Side chains at the interface of a minibinder and a Mesonia STAS/SEC14 protein

The target is a STAS/SEC14 domain-containing protein from Mesonia: MRLYANHIELFIDPDIHLATEDFFQILNTKTTHYDFPIGLLVIRKDKFHQYSIDPLIFMKFKNEFETHLKWYALISPNKLGFENLVYLKQMTNVKVYSFLNYEDALPLLENSDCY

The starting design is a minibinder of 68 residues: DPFLDAMFPGPAGRRERRIYILQRQLAALRRAFAAAARDGQLTPLLRAFFDFEMNGVKRRLREARAAQ

The predicted pose of the binder on its target:
């Protein structure tokens, strides 16, 4: 996890399961280091292994997600990694972005995070 | 994980370790699904999301078993 002035970068290891406990730790990191809404950039580097995620995160932490995040973005080396975003976009009003590589995300990181 | 390294030592155990991890992921999803159903929180959208995630883990489990 890397902390920037206006967003957090989260790197996802292969074969991990993201549960409500993991999201609670992300929130604790955000509230410890920031007192304003920020971007959350989730980065998957390994296109051969996918993580799994507990859908309850987005139900139980809906208010926190919408309070603390200005945007959510996923970088995945293949489009299969974006399939669960169909469900996430329907569960929140936070803007959700998807990119195949880091370079495509740069306009989001530079433009929207000027405050 | 030292515990998993002890259970599945070396390169030969790498595939068995992956199968074990995927089985744990599926069990975690099934527990969360059952809890959501019990608490009356299982909307059609949330159910579809759970189905997608569980099917993804099941597919990866089939692939990991076939690699042996």
């Amino acid at each position: 996890m890397r902390l920037y002035a206006n967003h957090i970068e989260l790197f996802i290891d292969p074969d991990i399961h993201l549960a409500t406990e993991d999201f609670f730790q992300i929130l604790n990191t955000k509230t410890t280091h920031y007192d304003f809404p920020i971007g959350l950039l989730v980065i998957r580097k390994d296109k051969f292994h996918q993580y799994s995620i507990d859908p309850l995160i987005f139900m139980k932490f809906k208010n926190e997600f919408e309070t603390h995040l200005k945007w959510y973005a996923l970088i995945s080396p293949n489009k299969l990694g974006f399939e669960n975003l169909v469900y996430l976009k329907q569960m929140t009003n936070v803007k959700v972005y998807s990119f195949l590589n880091y370079e495509d995300a740069l306009p989001l990181l530079e433009n929207s995070d000027c405050y | 994980d030292p515990f998993l390294d002890a259970m599945f030592p070396g390169p030969a155990g790498r595939r068995e370790r992956r199968i074990y991890i995927l089985q744990r992921q599926l069990a975690a999803l099934r527990r969360a699904f059952a809890a959501a159903a019990r608490d009356g929180q299982l909307t059609p959208l949330l159910r579809a999301f759970f189905d997608f995630e569980m099917n993804g883990v099941k597919r990866r489990l089939r692939e990991a078993r076939a690699a042996q």

The site on the target includes a largely nonpolar helical patch, with P55, L56, F58 and M59 from one stretch of the chain and Y87, L88 and M91 from another. Polar groups come from target loop residues such as D15, H17, Q50, S52 and D54, and from the helical K60, E83, N84 and Q90. The binder meets this surface with its helices 2 and 3. All structures and binding outcomes here come from computation, and none has been measured.

The first variant is E53I, in helix 3. The binder's glutamate lies against target I53 and hydrogen bonds to its backbone and to target N84. What E53I produces is far weaker predicted binding than the start, with no reliable placement on the target. Isoleucine's side chain cannot make hydrogen bonds, which probably explains the loss.

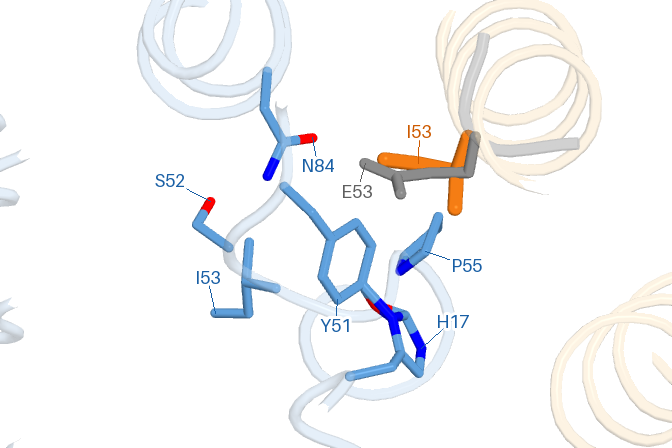
Binder edit E53I near target S52, I53, P55 and N84, with the old side chain gray, the new one orange and target residues blue. Dashes in these pictures mark polar contacts in a single prediction; a bond that most other predictions lack is treated as absent in the text.

E53H offers target I53 and N84 a histidine in place of the same glutamate. In this variant, predicted recognition of the target is poorer than in the start, and the bound arrangement is uncertain. Polarity alone seems insufficient, since histidine lacks the charge and geometry of a carboxylate.

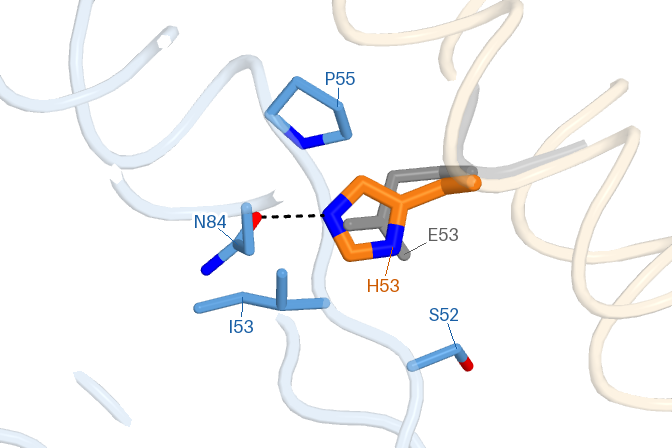
Binder edit E53H beside target S52, I53, P55 and N84.

F52L/R60I changes two helix 3 residues: F52, which touches target E83, N84 and Y87, and R60, which touches target Q50. The pair has essentially no effect on predicted binding and is not carried forward. Both new side chains keep the old partners, suggesting that neither the ring nor the positive charge is essential.

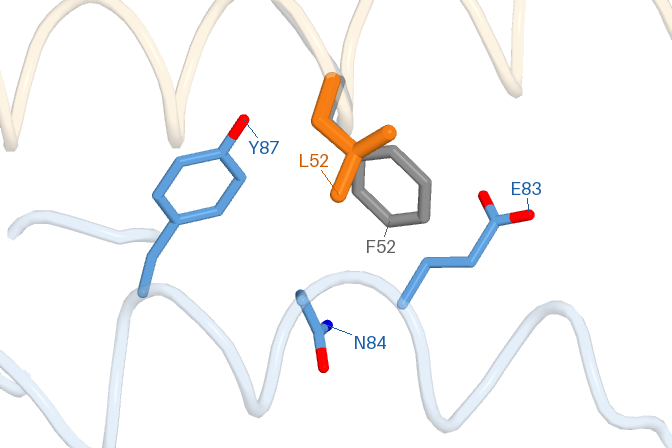
Binder edit F52L with target E83, N84 and Y87.

F49Q replaces a helix 3 phenylalanine that sits among target I53, P55, F58, N84, Y87 and M91. Against the start, the computed outcome is strongly negative for binding. No dependable complex emerges. A polar amide is probably a poor substitute for a broad hydrophobic ring among these mostly nonpolar neighbours.

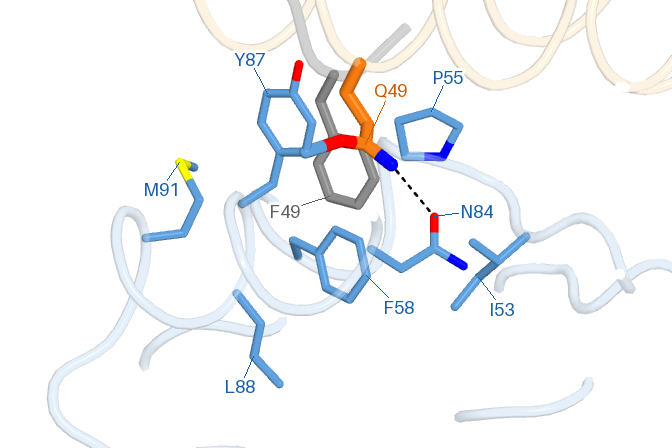
Binder edit F49Q among target I53, P55, F58, Y87 and M91.

F50S/R60H alters binder F50, which rests against target P55 and L56, and binder R60, next to target Q50. What the pair produces is weaker predicted binding, with the binder's position unresolved. Lost nonpolar surface at position 50 is a plausible cause, although the edits are not tested separately.

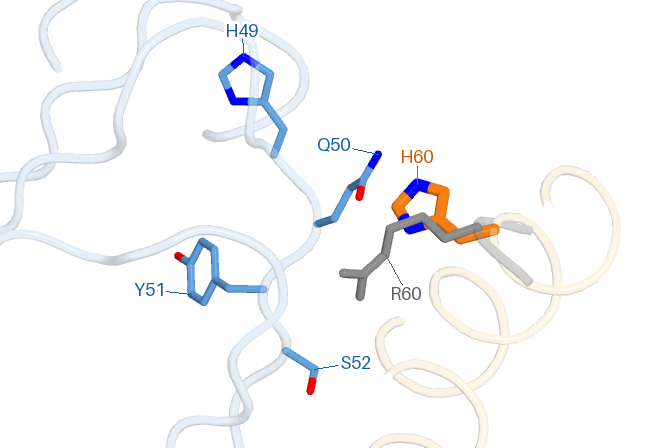
Binder edit R60H near target H49, Q50, Y51 and S52.

A48V enlarges a helix 3 alanine that touches target Y87. In this variant, modelled recognition is about the same, so alanine stays. Valine meets the same tyrosine, and its extra carbons appear to find nothing more to hold.

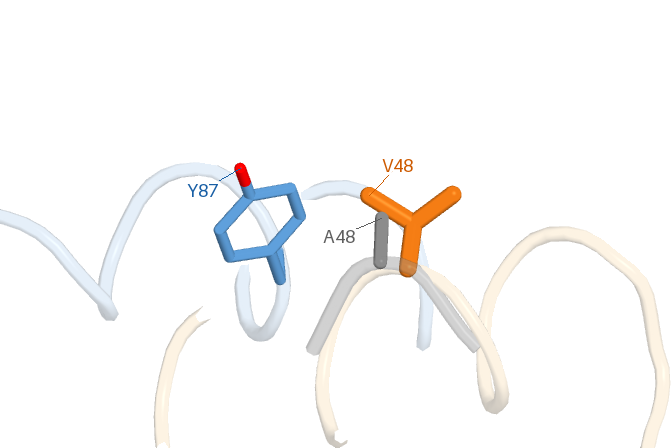
Binder edit A48V next to target Y87.

F50Y/E53K adds a hydroxyl to the ring facing target P55 and L56, and reverses the charge facing target I53 and N84. The pair weakens predicted binding and leaves the contacts uncertain. Lysine cannot accept hydrogen bonds as glutamate does, which may account for this, but the tyrosine could also contribute.

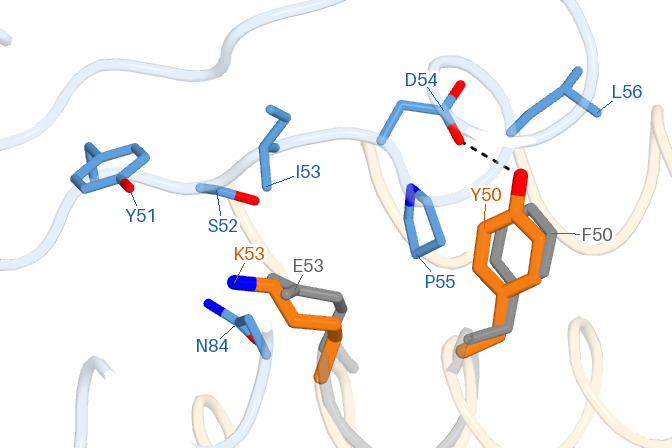
Binder edits F50Y/E53K with target I53, P55, L56 and N84.

L46R puts arginine in helix 3 where leucine contacts target P55 and M59. Compared with the start, still the best design so far, the computed outcome is strongly negative for binding. The variant cannot be placed with confidence. A long, charged side chain is probably costly to bury against proline and methionine.

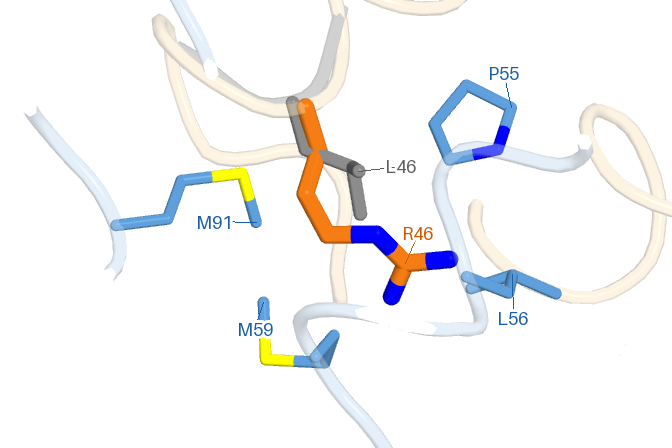
Binder edit L46R, laid onto the earlier design's pose, with target P55, L56, M59 and M91.

F49R returns to the binder ring surrounded by target P55, F58, Y87 and their neighbours. What it produces is far weaker predicted binding, without a trustworthy bound structure. Arginine is large, but size evidently does not make up for bringing a charge into a hydrophobic patch.

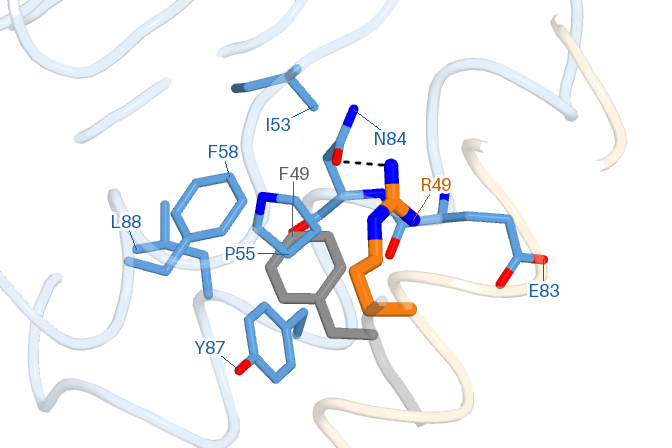
Binder edit F49R among target I53, P55, F58, N84 and Y87.

A35E/L45V changes a helix 2 alanine with no consistent target contact and a helix 3 leucine that touches target Q90 and M91. In this variant, predicted recognition is better, and it becomes the best design so far. Binder E35 reaches target L56 and forms a salt bridge with target K60, while V45 keeps the leucine's partners. The new charge pair is an attractive explanation, but the gain cannot be assigned to either edit alone. Both are carried forward.

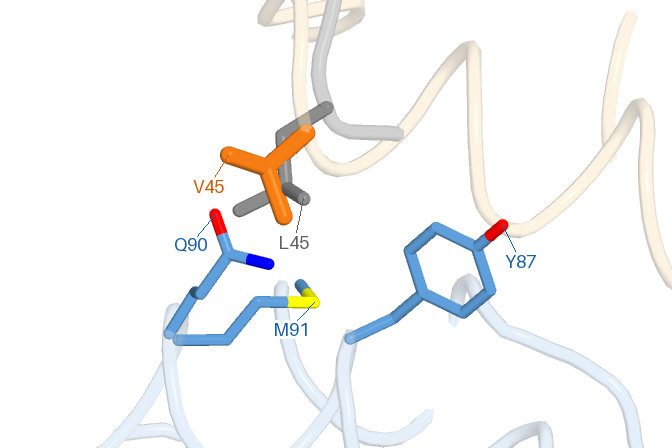
Binder edit L45V beside target Y87, Q90 and M91.

L29K/A32Q alters helix 2, where L29 leans on target H17 and A32 only grazes target D54 and L56. The pair greatly weakens predicted binding relative to the A35E/L45V design, and no clear binding geometry remains. Lysine may spoil a nonpolar contact, glutamine may crowd a tight space, or both.

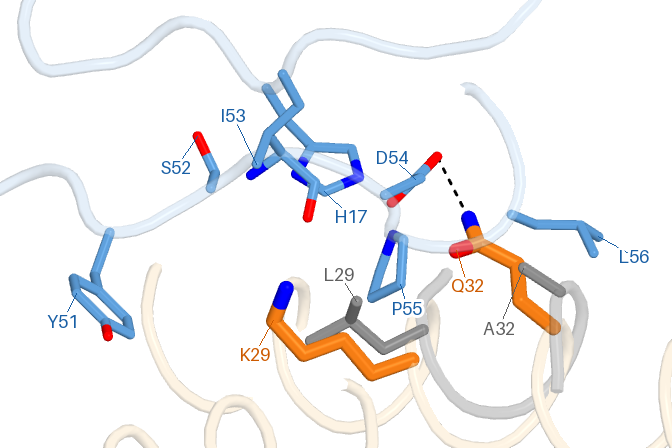
Binder edits L29K/A32Q near target H17, D54 and L56.

V45Y puts an aromatic ring where the binder's valine meets target Q90 and M91. Against the best design so far, the computed outcome is strongly negative for binding, and the interface is poorly defined. Since leucine and valine both fit here, tyrosine is probably too bulky.

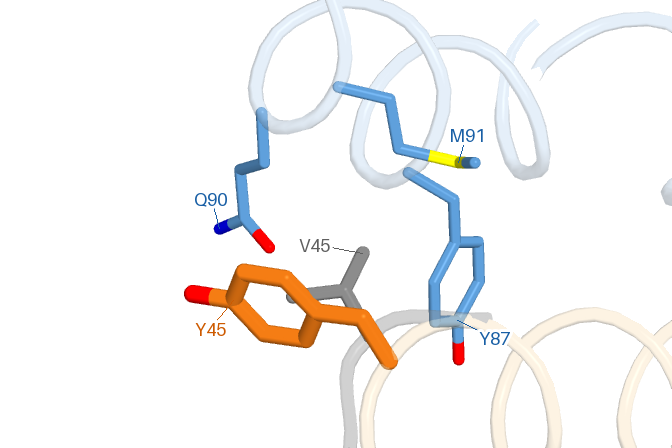
Binder edit V45Y beside target Y87, Q90 and M91.

A32S adds a hydroxyl to the helix 2 alanine that lies just within reach of target D54 and L56. What it produces is tighter predicted binding, and it joins A35E/L45V. Serine hydrogen bonds to target D54 and rests against target L56, apparently supplying a polar partner with little added bulk. Nearby contacts also shift: binder R18 gains contact with target D15, and binder Q25 with target H17 and S52, while binder I21 and A28 lose theirs.

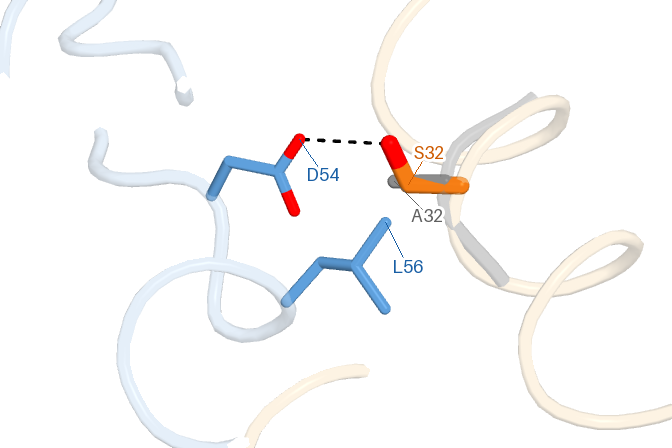
Binder edit A32S with target D54 and L56.

F49Q is now made in the design carrying A32S/A35E/L45V, where the ring still has its original partners, including target I53, F58 and M91. In this variant, predicted recognition is far poorer. Glutamine retains only target P55 and Y87, and binder R18 no longer lies against target D15. The added polar contacts on helix 2 seem unable to compensate for losing the ring.

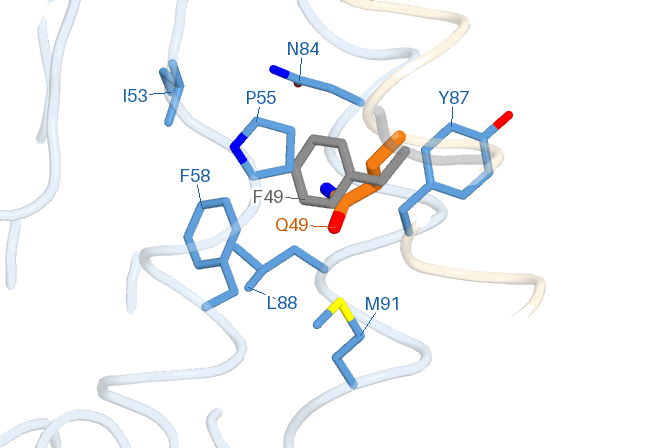
Binder edit F49Q with target P55, F58, N84, Y87 and M91.

Q25N shortens a helix 2 glutamine that touches target H17 and hydrogen bonds to target S52 and the backbone of target D15. Q25N improves predicted binding and is carried forward. Asparagine keeps the D15 and H17 interactions but gives up the bond to S52. Binder L22 now meets target D15, binder E53 meets target S52, and binder F49 trades target N84 for L88. The shorter amide may let the surfaces settle together more favorably, outweighing a lost hydrogen bond.

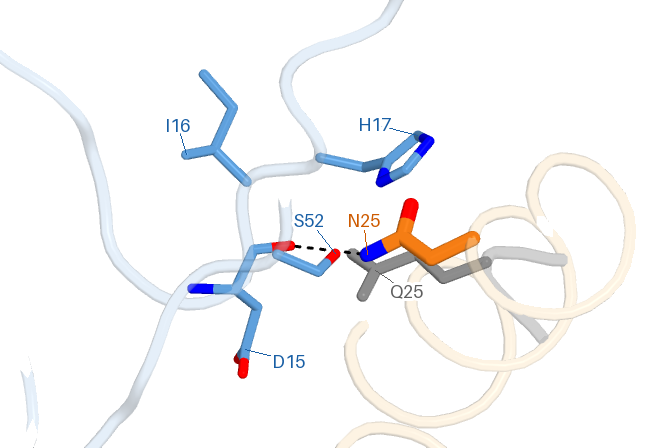
Binder edit Q25N near target D15, I16, H17 and S52.

F49L substitutes an aliphatic side chain for the ring, which now contacts target I53, P55, F58, Y87, L88 and M91. Against the best design so far, the computed outcome is strongly negative for binding. Leucine touches target P55, F58, N84 and Y87 but misses I53, L88 and M91. New interactions elsewhere, including a salt bridge from binder R60 to target D15, do not rescue it. The patch appears to need phenylalanine's size and shape as well as its hydrophobicity.

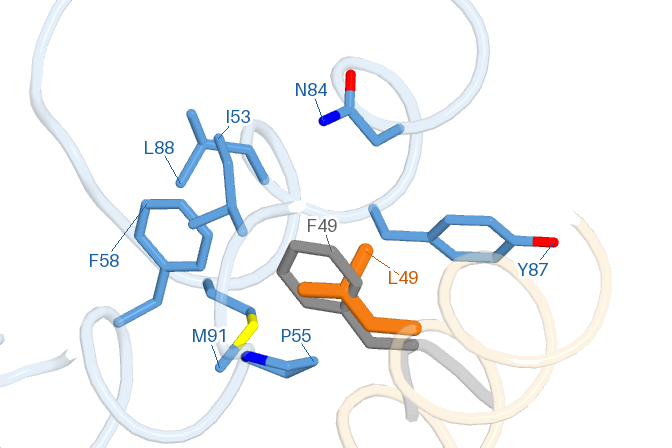
Binder edit F49L among target I53, F58, Y87, L88 and M91.

F52Y adds a hydroxyl to the binder ring lying against target E83, N84 and Y87. What it produces is essentially unaltered predicted binding, so phenylalanine stays. Tyrosine keeps those partners and hydrogen bonds to E83, while binder L46 gains target M91 and binder F49 loses target L88. The new bond may do little more than replace one to water.

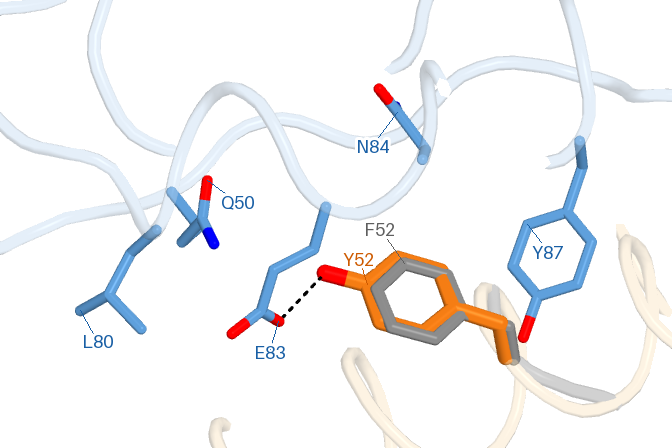
Binder edit F52Y with target E83, N84 and Y87.

N25H places a ring where the binder's asparagine touches target H17 and bonds to the backbone of target D15. In this variant, predicted recognition is poorer, and asparagine is retained. Histidine preserves those interactions, adds packing with target D15 and I16, and bonds to target S52. However, binder R18 loses its contacts with target D15 and H49, including its salt bridge to D15. The larger residue may gain locally at a greater cost to its neighbours.

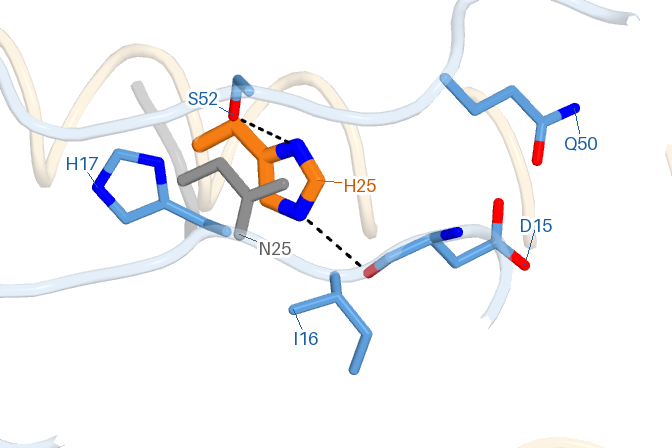
Binder edit N25H near target D15, I16, H17 and S52.

Q68N shortens the binder's C-terminal residue, which sits in a loop without any lasting target contact. It has no appreciable effect on predicted binding and is not kept. Asparagine also finds no regular partner, as expected for a position away from the interface.

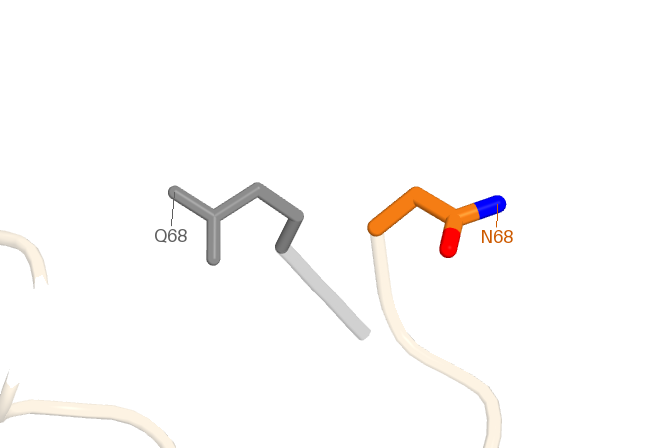
Binder edit Q68N, with no target residue close enough to be drawn.

The best design overall carries Q25N/A32S/A35E/L45V. It is predicted to bind far better than the start, and its interface is modelled with confidence.

Its sequence is: DPFLDAMFPGPAGRRERRIYILQRNLAALRRSFAEAARDGQLTPVLRAFFDFEMNGVKRRLREARAAQ

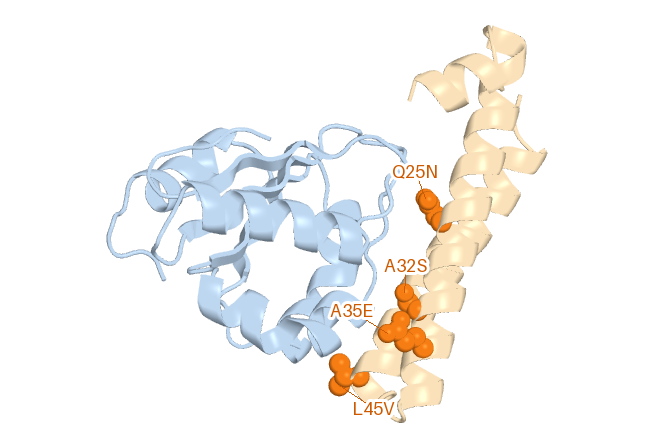
The whole final complex, with the target pale blue, the binder pale orange and the side chains that differ from the start as orange spheres.

The predictions favor a hydrophobic centre on binder helix 3. Phenylalanine at 49 covers the patch around target F58, Y87 and M91, and leucine at 46 meets target P55 and M59. Phenylalanine at 50 probably supports them, although it is changed only in paired edits. Glutamate at 53 supplies hydrogen bonds to the target's I53 backbone and N84, and position 45 suits a modest aliphatic residue such as valine. Binder positions 48, 52, 60 and 68 accept some substitutions with little predicted change.

On binder helix 2, the predictions favor compact polar side chains: asparagine at 25 for the backbone of target D15, and serine at 32 for target D54. Glutamate at 35, facing target K60, is favored together with valine at 45. The choices to avoid are glutamine, arginine or even leucine at binder position 49, arginine at 46, isoleucine or histidine at 53, tyrosine at 45, histidine at 25, and the L29K/A32Q pair. An added polar contact is expected to help most when the side chain fits the available space and leaves the hydrophobic centre intact.